Side-chain requirements of a minibinder directed at an Oceanithermus cupin

The target was a Cupin 2 conserved barrel domain protein from Oceanithermus, and the sequence used may represent one domain of it. The site lay across several strands and their neighbouring loops, where nonpolar side chains were interspersed with charged ones. Everything concluded here about binding comes from computed structures and outcomes, with nothing measured by experiment.

The target sequence was: MKRKDLEGSPHGELFPGARAAAFGGRQTMLNHVVLDHGVTVPEHSHPEEQITYVLSGRLAFQIEDEVCEVAAGEAVWIPGGATHAVRALEPSVVLDVFSPVRPDLLERFGG

The starting minibinder, 87 residues long, was: GIPLDPEAYRRDPRALLRDFKRRQREAARRGEGPRAARELYFTFFTAKLELKDAAPPEQKPEIDRVRAELPREYRKGIAEVKAREAR

The predicted pose of the binder on its target:
Amino acid sequence: MKRKDLEGSPHGELFPGARAAAFGGRQTMLNHVVLDHGVTVPEHSHPEEQITYVLSGRLAFQIEDEVCEVAAGEAVWIPGGATHAVRALEPSVVLDVFSPVRPDLLERFGG
Amino acid sequence: GIPLDPEAYRRDPRALLRDFKRRQREAARRGEGPRAARELYFTFFTAKLELKDAAPPEQKPEIDRVRAELPREYRKGIAEVKAREAR
């Protein structure tokens, strides 16, 4: 599959108050995530490197010992293995880029 | 989650900093690890951001003073926690 209307795709529940739809290549993938105001994704980690681009809204990211605010038009880098947590400060839409692909997310949301 | 007092913080933004410092000391007494310390900090950092979002413009400078001090207090606490675990 070469193209997908990712934004228009059905979104599944990633976490209570957060929904996702995914699109994967061989080495990289996108996860389109819609978060309700106040959703907190608790601290977690994964070996895959992540860049999050904020399409709309505003979020707080904790990455290891640092916290930053990331707004629409901005991106944040999460090294592979880094612990991180996220809180939506308002209704938000983000695009998570992973390398390599995350098979668990593709299985759940790659449809 | 970690219980907060947003009404107290709205009346006095420095109460947020005092509450964080108190809870950081209590967690240290209980011997809590780095994960708990990060969670406490994230909770208070985001509470501060939400307080600023809701605050009238005249209160925002005092909230910004708390902004600078909160990460300083965290850095002291987390350094101590990590040093303790390394031993």

On the target, the strands contributed the nonpolar Ala60, Phe61, Val67, Cys68, Ala85 and Val86, along with Arg58, Gln62, Glu69 and Arg87. The loops supplied Thr83, Leu89 and the acidic Glu43, Glu64 and Asp65. The binder laid helix 3 across this surface, while helix 4 reached Asp65. Each step made one edit to the working design, meaning the best design up to that point, and was judged against it.

The first step changed arginine 38 to glutamate in helix 3, and was predicted to be severely damaging. Arg38 had formed a salt bridge with the target's Glu43, made a backbone hydrogen bond to Gln62 and rested against Glu64. The variant could not be placed reliably on the target, plausibly because a negative side chain would be repelled by these acidic loops.

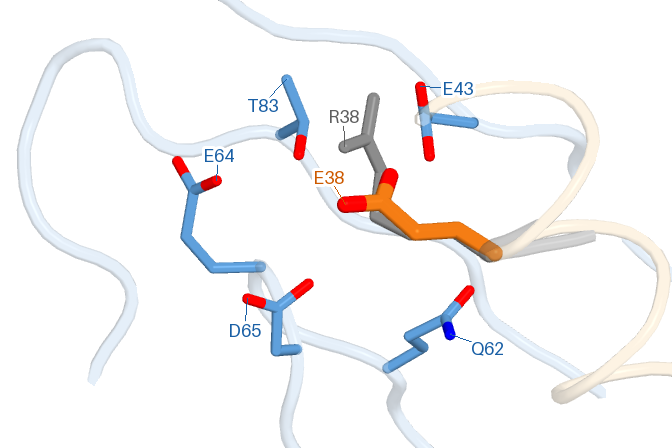
Arginine 38 to glutamate, with the variant laid onto the earlier design's pose, showing the old side chain in gray, the new one in orange and target residues Glu43, Gln62, Glu64, Asp65 and Thr83 in blue. In every panel, a dashed line is a polar contact in that particular model; the description keeps to bonds found in a majority of the models.

Changing threonine 46 to serine, further along helix 3, was predicted to weaken binding greatly. Thr46 had lain against the target's Arg87, and with serine no dependable bound arrangement emerged. Serine keeps the hydroxyl but lacks the methyl group, which suggested that the nonpolar part of threonine mattered here.

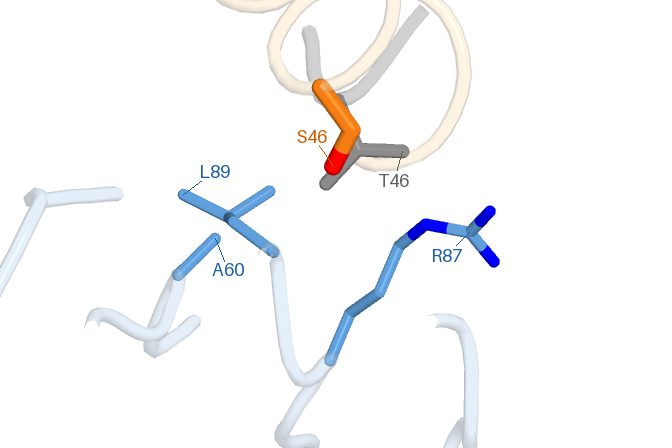
Threonine 46 to serine, with target residues Ala60, Arg87 and Leu89.

The next edit, phenylalanine 45 to tyrosine in helix 3, was predicted to be advantageous and entered the working design. Both rings rested on the target's Val67, and the binder's Arg38 gained packing against Glu43. Tyrosine preserves the aromatic surface while adding a hydroxyl that may suit polar surroundings, although the contacts at this step did not clearly explain the gain.

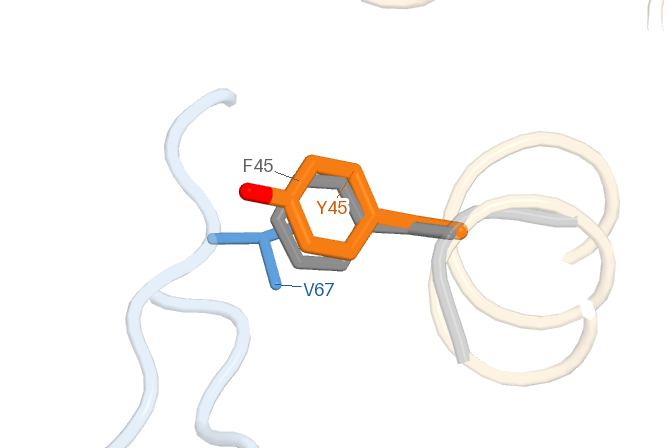
Phenylalanine 45 to tyrosine, beside the target's Val67.

With tyrosine 74 changed to arginine in helix 4, the binder was predicted to bind more weakly. Tyr74 had both hydrogen-bonded to the target's Asp65 and packed against it, whereas arginine offered a salt bridge. Several helix 3 contacts shifted, and the binder's Lys82 lost its own bridge to Asp65. The edit therefore seemed to exchange one ion pair for another while giving up the ring's contribution, and tyrosine was retained.

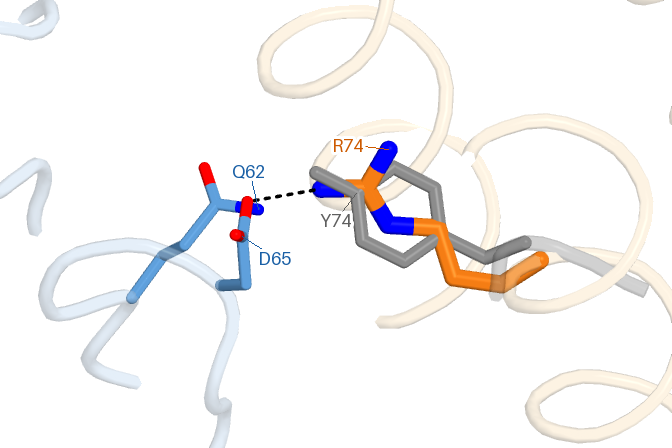
Tyrosine 74 to arginine, with target residues Gln62 and Asp65.

The following step changed arginine 38 to isoleucine, and much weaker binding was predicted. Arginine had engaged the target's Glu43, Gln62 and Glu64, but the variant had no trustworthy position on the site. A short, branched hydrocarbon probably lacked both the reach and the charge to serve these polar residues.

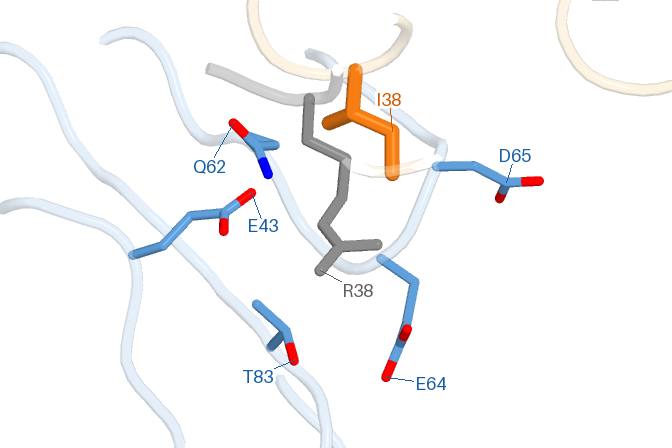
Arginine 38 to isoleucine, among target residues including Glu43, Gln62 and Glu64.

Isoleucine 78 to asparagine, in helix 4, was predicted to be tolerated, with no clear change. Isoleucine had only grazed the target's Asp65, while asparagine formed a hydrogen bond to it. Such a bond may do little more than replace those that both groups make with water. The working design kept Ile78.

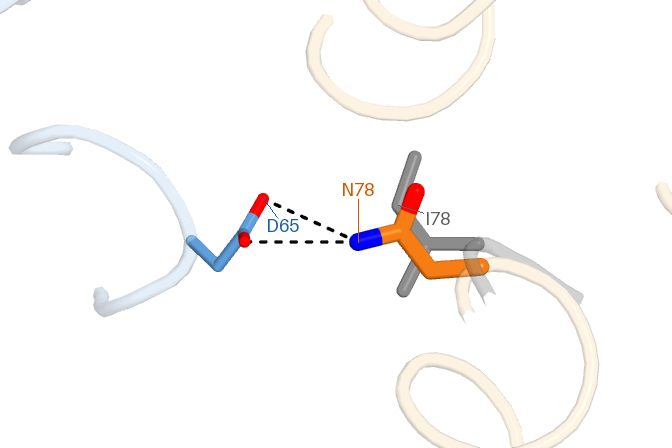
Isoleucine 78 to asparagine, near the target's Asp65.

Changing phenylalanine 42 to tryptophan in helix 3 was predicted to be highly damaging. Phe42 had occupied the middle of the site, against the target's Ala60, Gln62, Val67, Ala85, Val86 and Arg87. No reliable complex was obtained with tryptophan, so the cause could only be inferred, but its larger double ring may not have fitted so closely bounded a space.

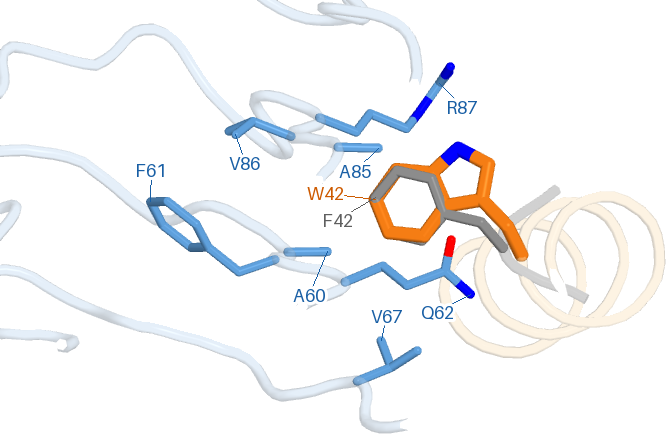
Phenylalanine 42 to tryptophan, with target residues Ala60 to Gln62, Val67 and Ala85 to Arg87.

When threonine 46 was changed to valine, the design was predicted to bind more tightly, and the edit was carried forward alongside Tyr45. Valine kept the contact with the target's Arg87. Nearby, the binder's Phe42 gained Phe61 and lost Val67 as a partner, while Tyr45 reached the target's Ala60 and Cys68. Valine has the branched shape of threonine with a methyl in place of the hydroxyl. Taken with the serine result, this implied a preference for nonpolar bulk, perhaps against the aliphatic stem of Arg87.

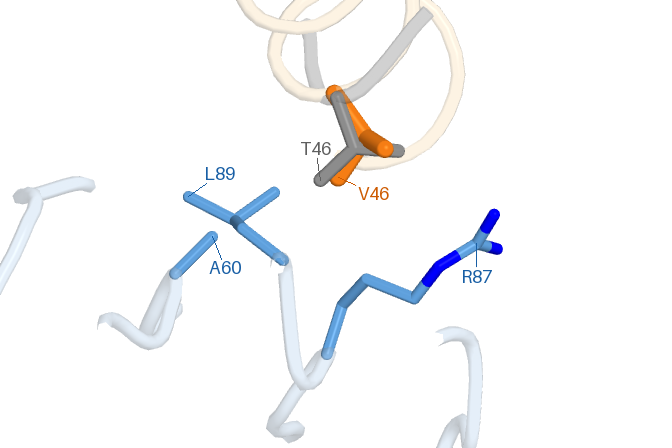
Threonine 46 to valine, with target residues Ala60, Arg87 and Leu89.

Lysine 82 to arginine, in helix 4, left predicted binding about the same. Either side chain formed a salt bridge with the target's Asp65, so the form of the positive group appeared to matter little. Lysine stayed in place.

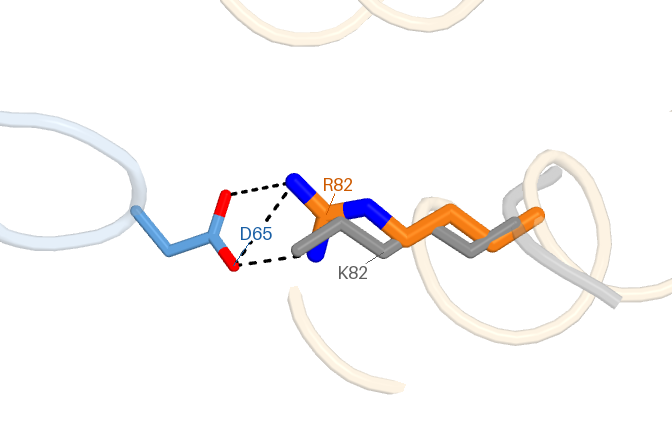
Lysine 82 to arginine, beside the target's Asp65.

The edit of leucine 49 to aspartate, in helix 3, was predicted to be very damaging. Leucine had packed against the target's Glu69 and Leu89. Aspartate made a salt bridge with the target's Arg58 but also brought its negative charge close to Glu69, and some packing by the binder's Arg38, Phe42 and Tyr45 was lost or rearranged. Repulsion and the loss of nonpolar contact probably outweighed the new ion pair.

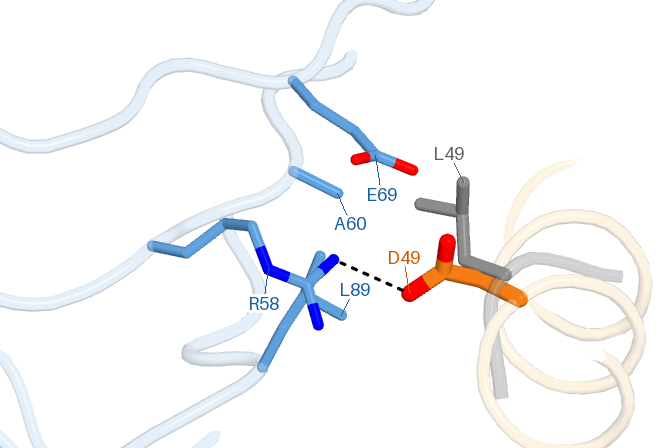
Leucine 49 to aspartate, with target residues Arg58, Ala60, Glu69 and Leu89.

Weaker binding was predicted for arginine 35 to methionine in helix 3. Arg35 had held the target's Glu43 through a salt bridge, packing and a hydrogen bond to its backbone. Methionine, long but uncharged, hardly met that residue, which pointed to the lost polar attraction as the cost.

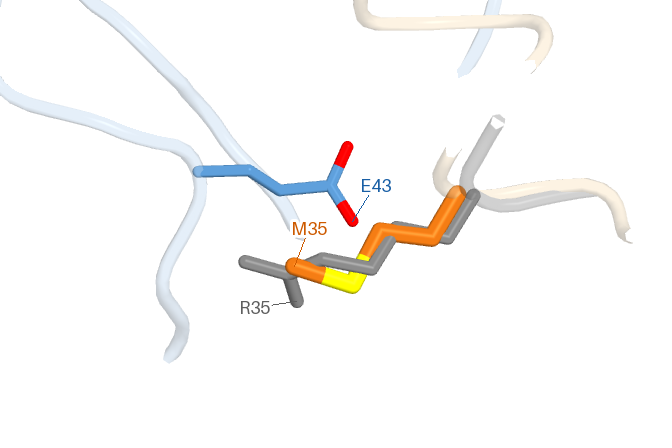
Arginine 35 to methionine, near the target's Glu43.

Proline 71 to alanine, in helix 4, was predicted to be advantageous and joined Tyr45 and Val46 in the working design. Neither residue made a persistent contact with the target, so the interface did not explain the result. Proline lacks the amide hydrogen used in helical hydrogen bonding, and alanine may have favoured a more regular helix.

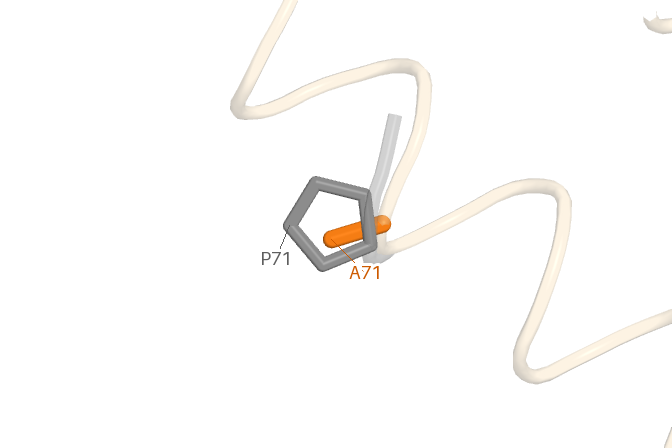
Proline 71 to alanine, with no target residue close enough to be drawn.

Isoleucine 78 to asparagine was then applied to this updated design and was predicted to be neutral. As before, a marginal contact with the target's Asp65 became a hydrogen bond without evident benefit, and the edit was not adopted.

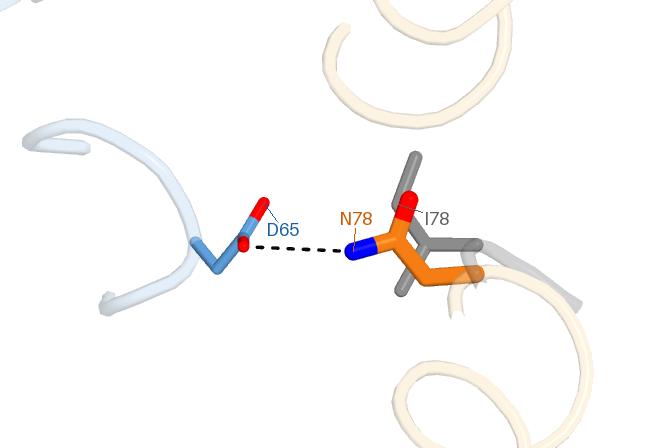
Isoleucine 78 to asparagine, shown with the target's Asp65.

Changing arginine 35 to lysine was predicted to be tolerated, leaving binding essentially unchanged. Lysine only brushed the target's Glu43, without the salt bridge or hydrogen bond of arginine. Since methionine had made equally little contact and fared worse, a positive charge near the acidic loop may have counted for more than the exact bonds. Arg35 remained in the working design.

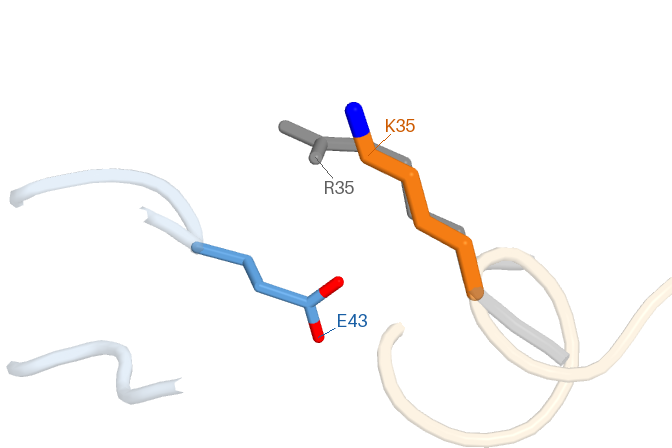
Arginine 35 to lysine, near the target's Glu43.

With phenylalanine 42 changed to methionine, the design was predicted to bind far more weakly. Methionine touched much the same target patch, losing Ala85 and gaining Val67, but the surrounding polar contacts were reorganised. The binder's Arg35 and Glu50 lost their salt bridges to Glu43 and Arg87 respectively, and Arg38 lost its backbone hydrogen bond to Gln62. New links from the binder's Arg38 to Asp65 and Thr43 to Arg87 apparently did not compensate. Together with the tryptophan result, this suggested that a rigid ring of the size of phenylalanine seated the helix best.

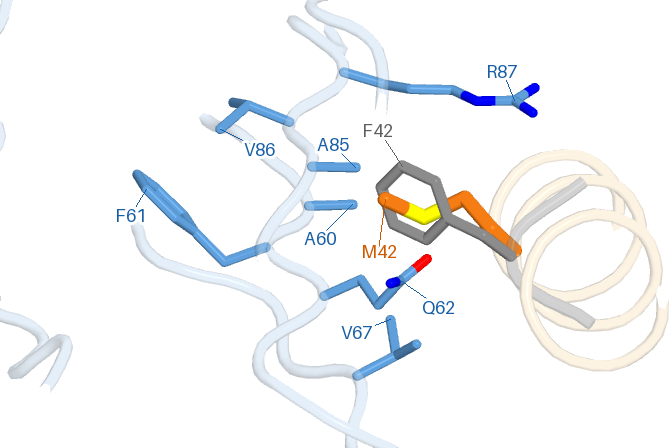
Phenylalanine 42 to methionine, with target residues Ala60 to Gln62, Val67 and Ala85 to Arg87.

Arginine 35 to tyrosine was predicted to be damaging. The ring still lay against the target's Glu43, but the salt bridge and the hydrogen bond to its backbone were gone. Packing alone seemed a poor substitute for positive charge, in agreement with the methionine and lysine steps.

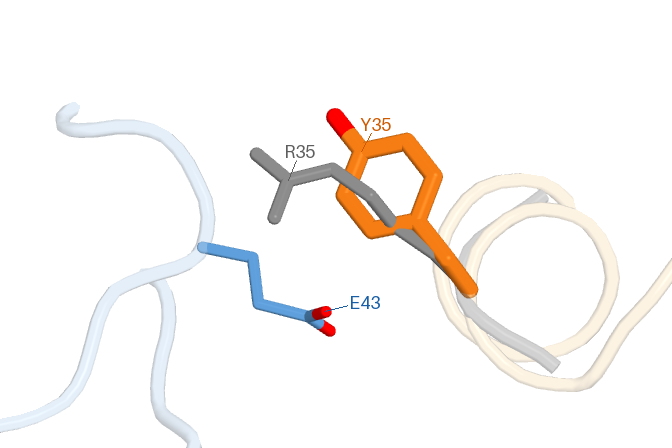
Arginine 35 to tyrosine, beside the target's Glu43.

For arginine 38 to asparagine, the prediction was a large loss of binding. The contacts of arginine with the target's Glu43, Gln62 and Glu64 gave way to an uncertain placement of the binder. Asparagine is polar but short and neutral, so the ability to hydrogen-bond was apparently not enough.

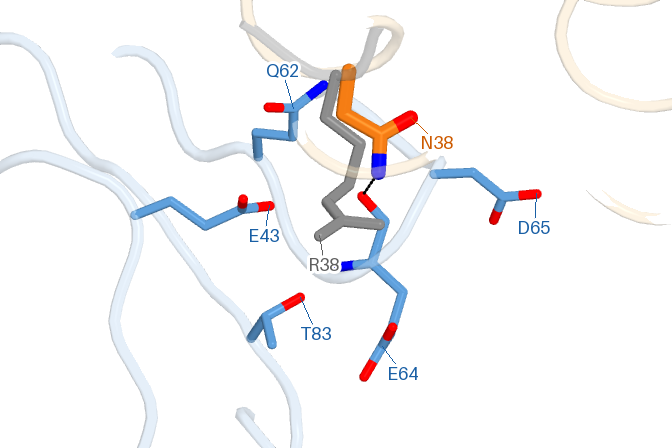
Arginine 38 to asparagine, among target residues including Glu43, Gln62 and Glu64.

Arginine 38 to glutamate, repeated on the current working design, was again predicted to be severely damaging. Where arginine had paired with the target's Glu43, glutamate yielded no credible complex. The edits adopted in the meantime evidently could not offset a reversal of charge here.

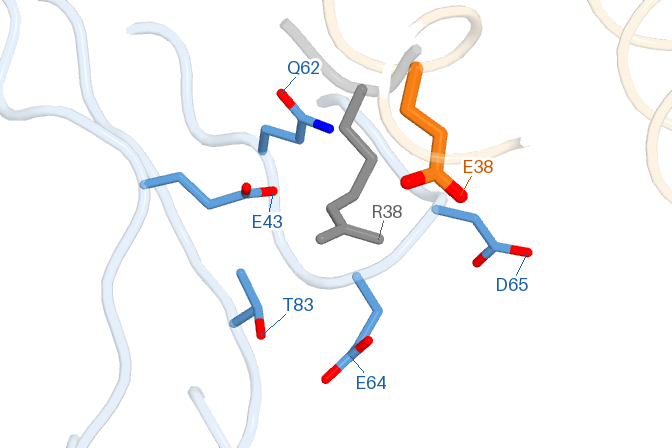
Arginine 38 to glutamate, with target residues Glu43, Gln62, Glu64, Asp65 and Thr83.

The best design overall combined phenylalanine 45 to tyrosine, threonine 46 to valine and proline 71 to alanine, and was predicted to bind far more tightly than the starting design. Its interface was modelled with confidence, and in it Tyr45 lay against the target's Val67 and Cys68 and hydrogen-bonded to the backbone of Glu69.

Its sequence was: GIPLDPEAYRRDPRALLRDFKRRQREAARRGEGPRAARELYFTFYVAKLELKDAAPPEQKPEIDRVRAELAREYRKGIAEVKAREAR

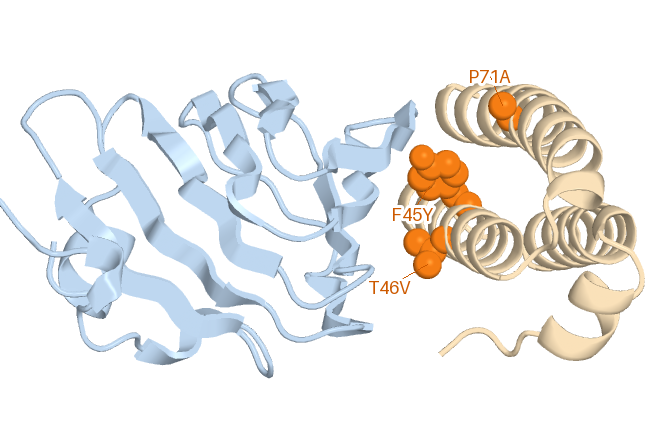
The whole final complex, with the target in pale blue, the binder in pale orange and the side chains that differ from the start as orange spheres.

Taken together, the predictions favoured a binder whose helix 3 presented a closely fitted, largely nonpolar face to the target's strands. That face had phenylalanine at position 42, tyrosine at 45, a small branched hydrocarbon at 46 and leucine at 49. Towards the acidic loops they favoured positive charge, with arginine at 38 and either arginine or lysine at 35. In helix 4 they preferred tyrosine at 74 against the target's Asp65 and alanine over proline at 71, and accepted either lysine or arginine at 82. The binder's Tyr41, Glu50 and Asp53 contacted Val67, Arg87 and Arg58 respectively, but were never edited, so their importance remained untested.

The predictions weighed against neutral or acidic residues facing the target's Glu43, a larger or more flexible side chain at 42, a smaller one at 46 and a negative charge at 49. They also gave little reason to add polar contacts for their own sake, since a new hydrogen bond at 78 made no clear difference, and new salt bridges at 49 and 74 came with weaker predicted binding when they replaced existing packing.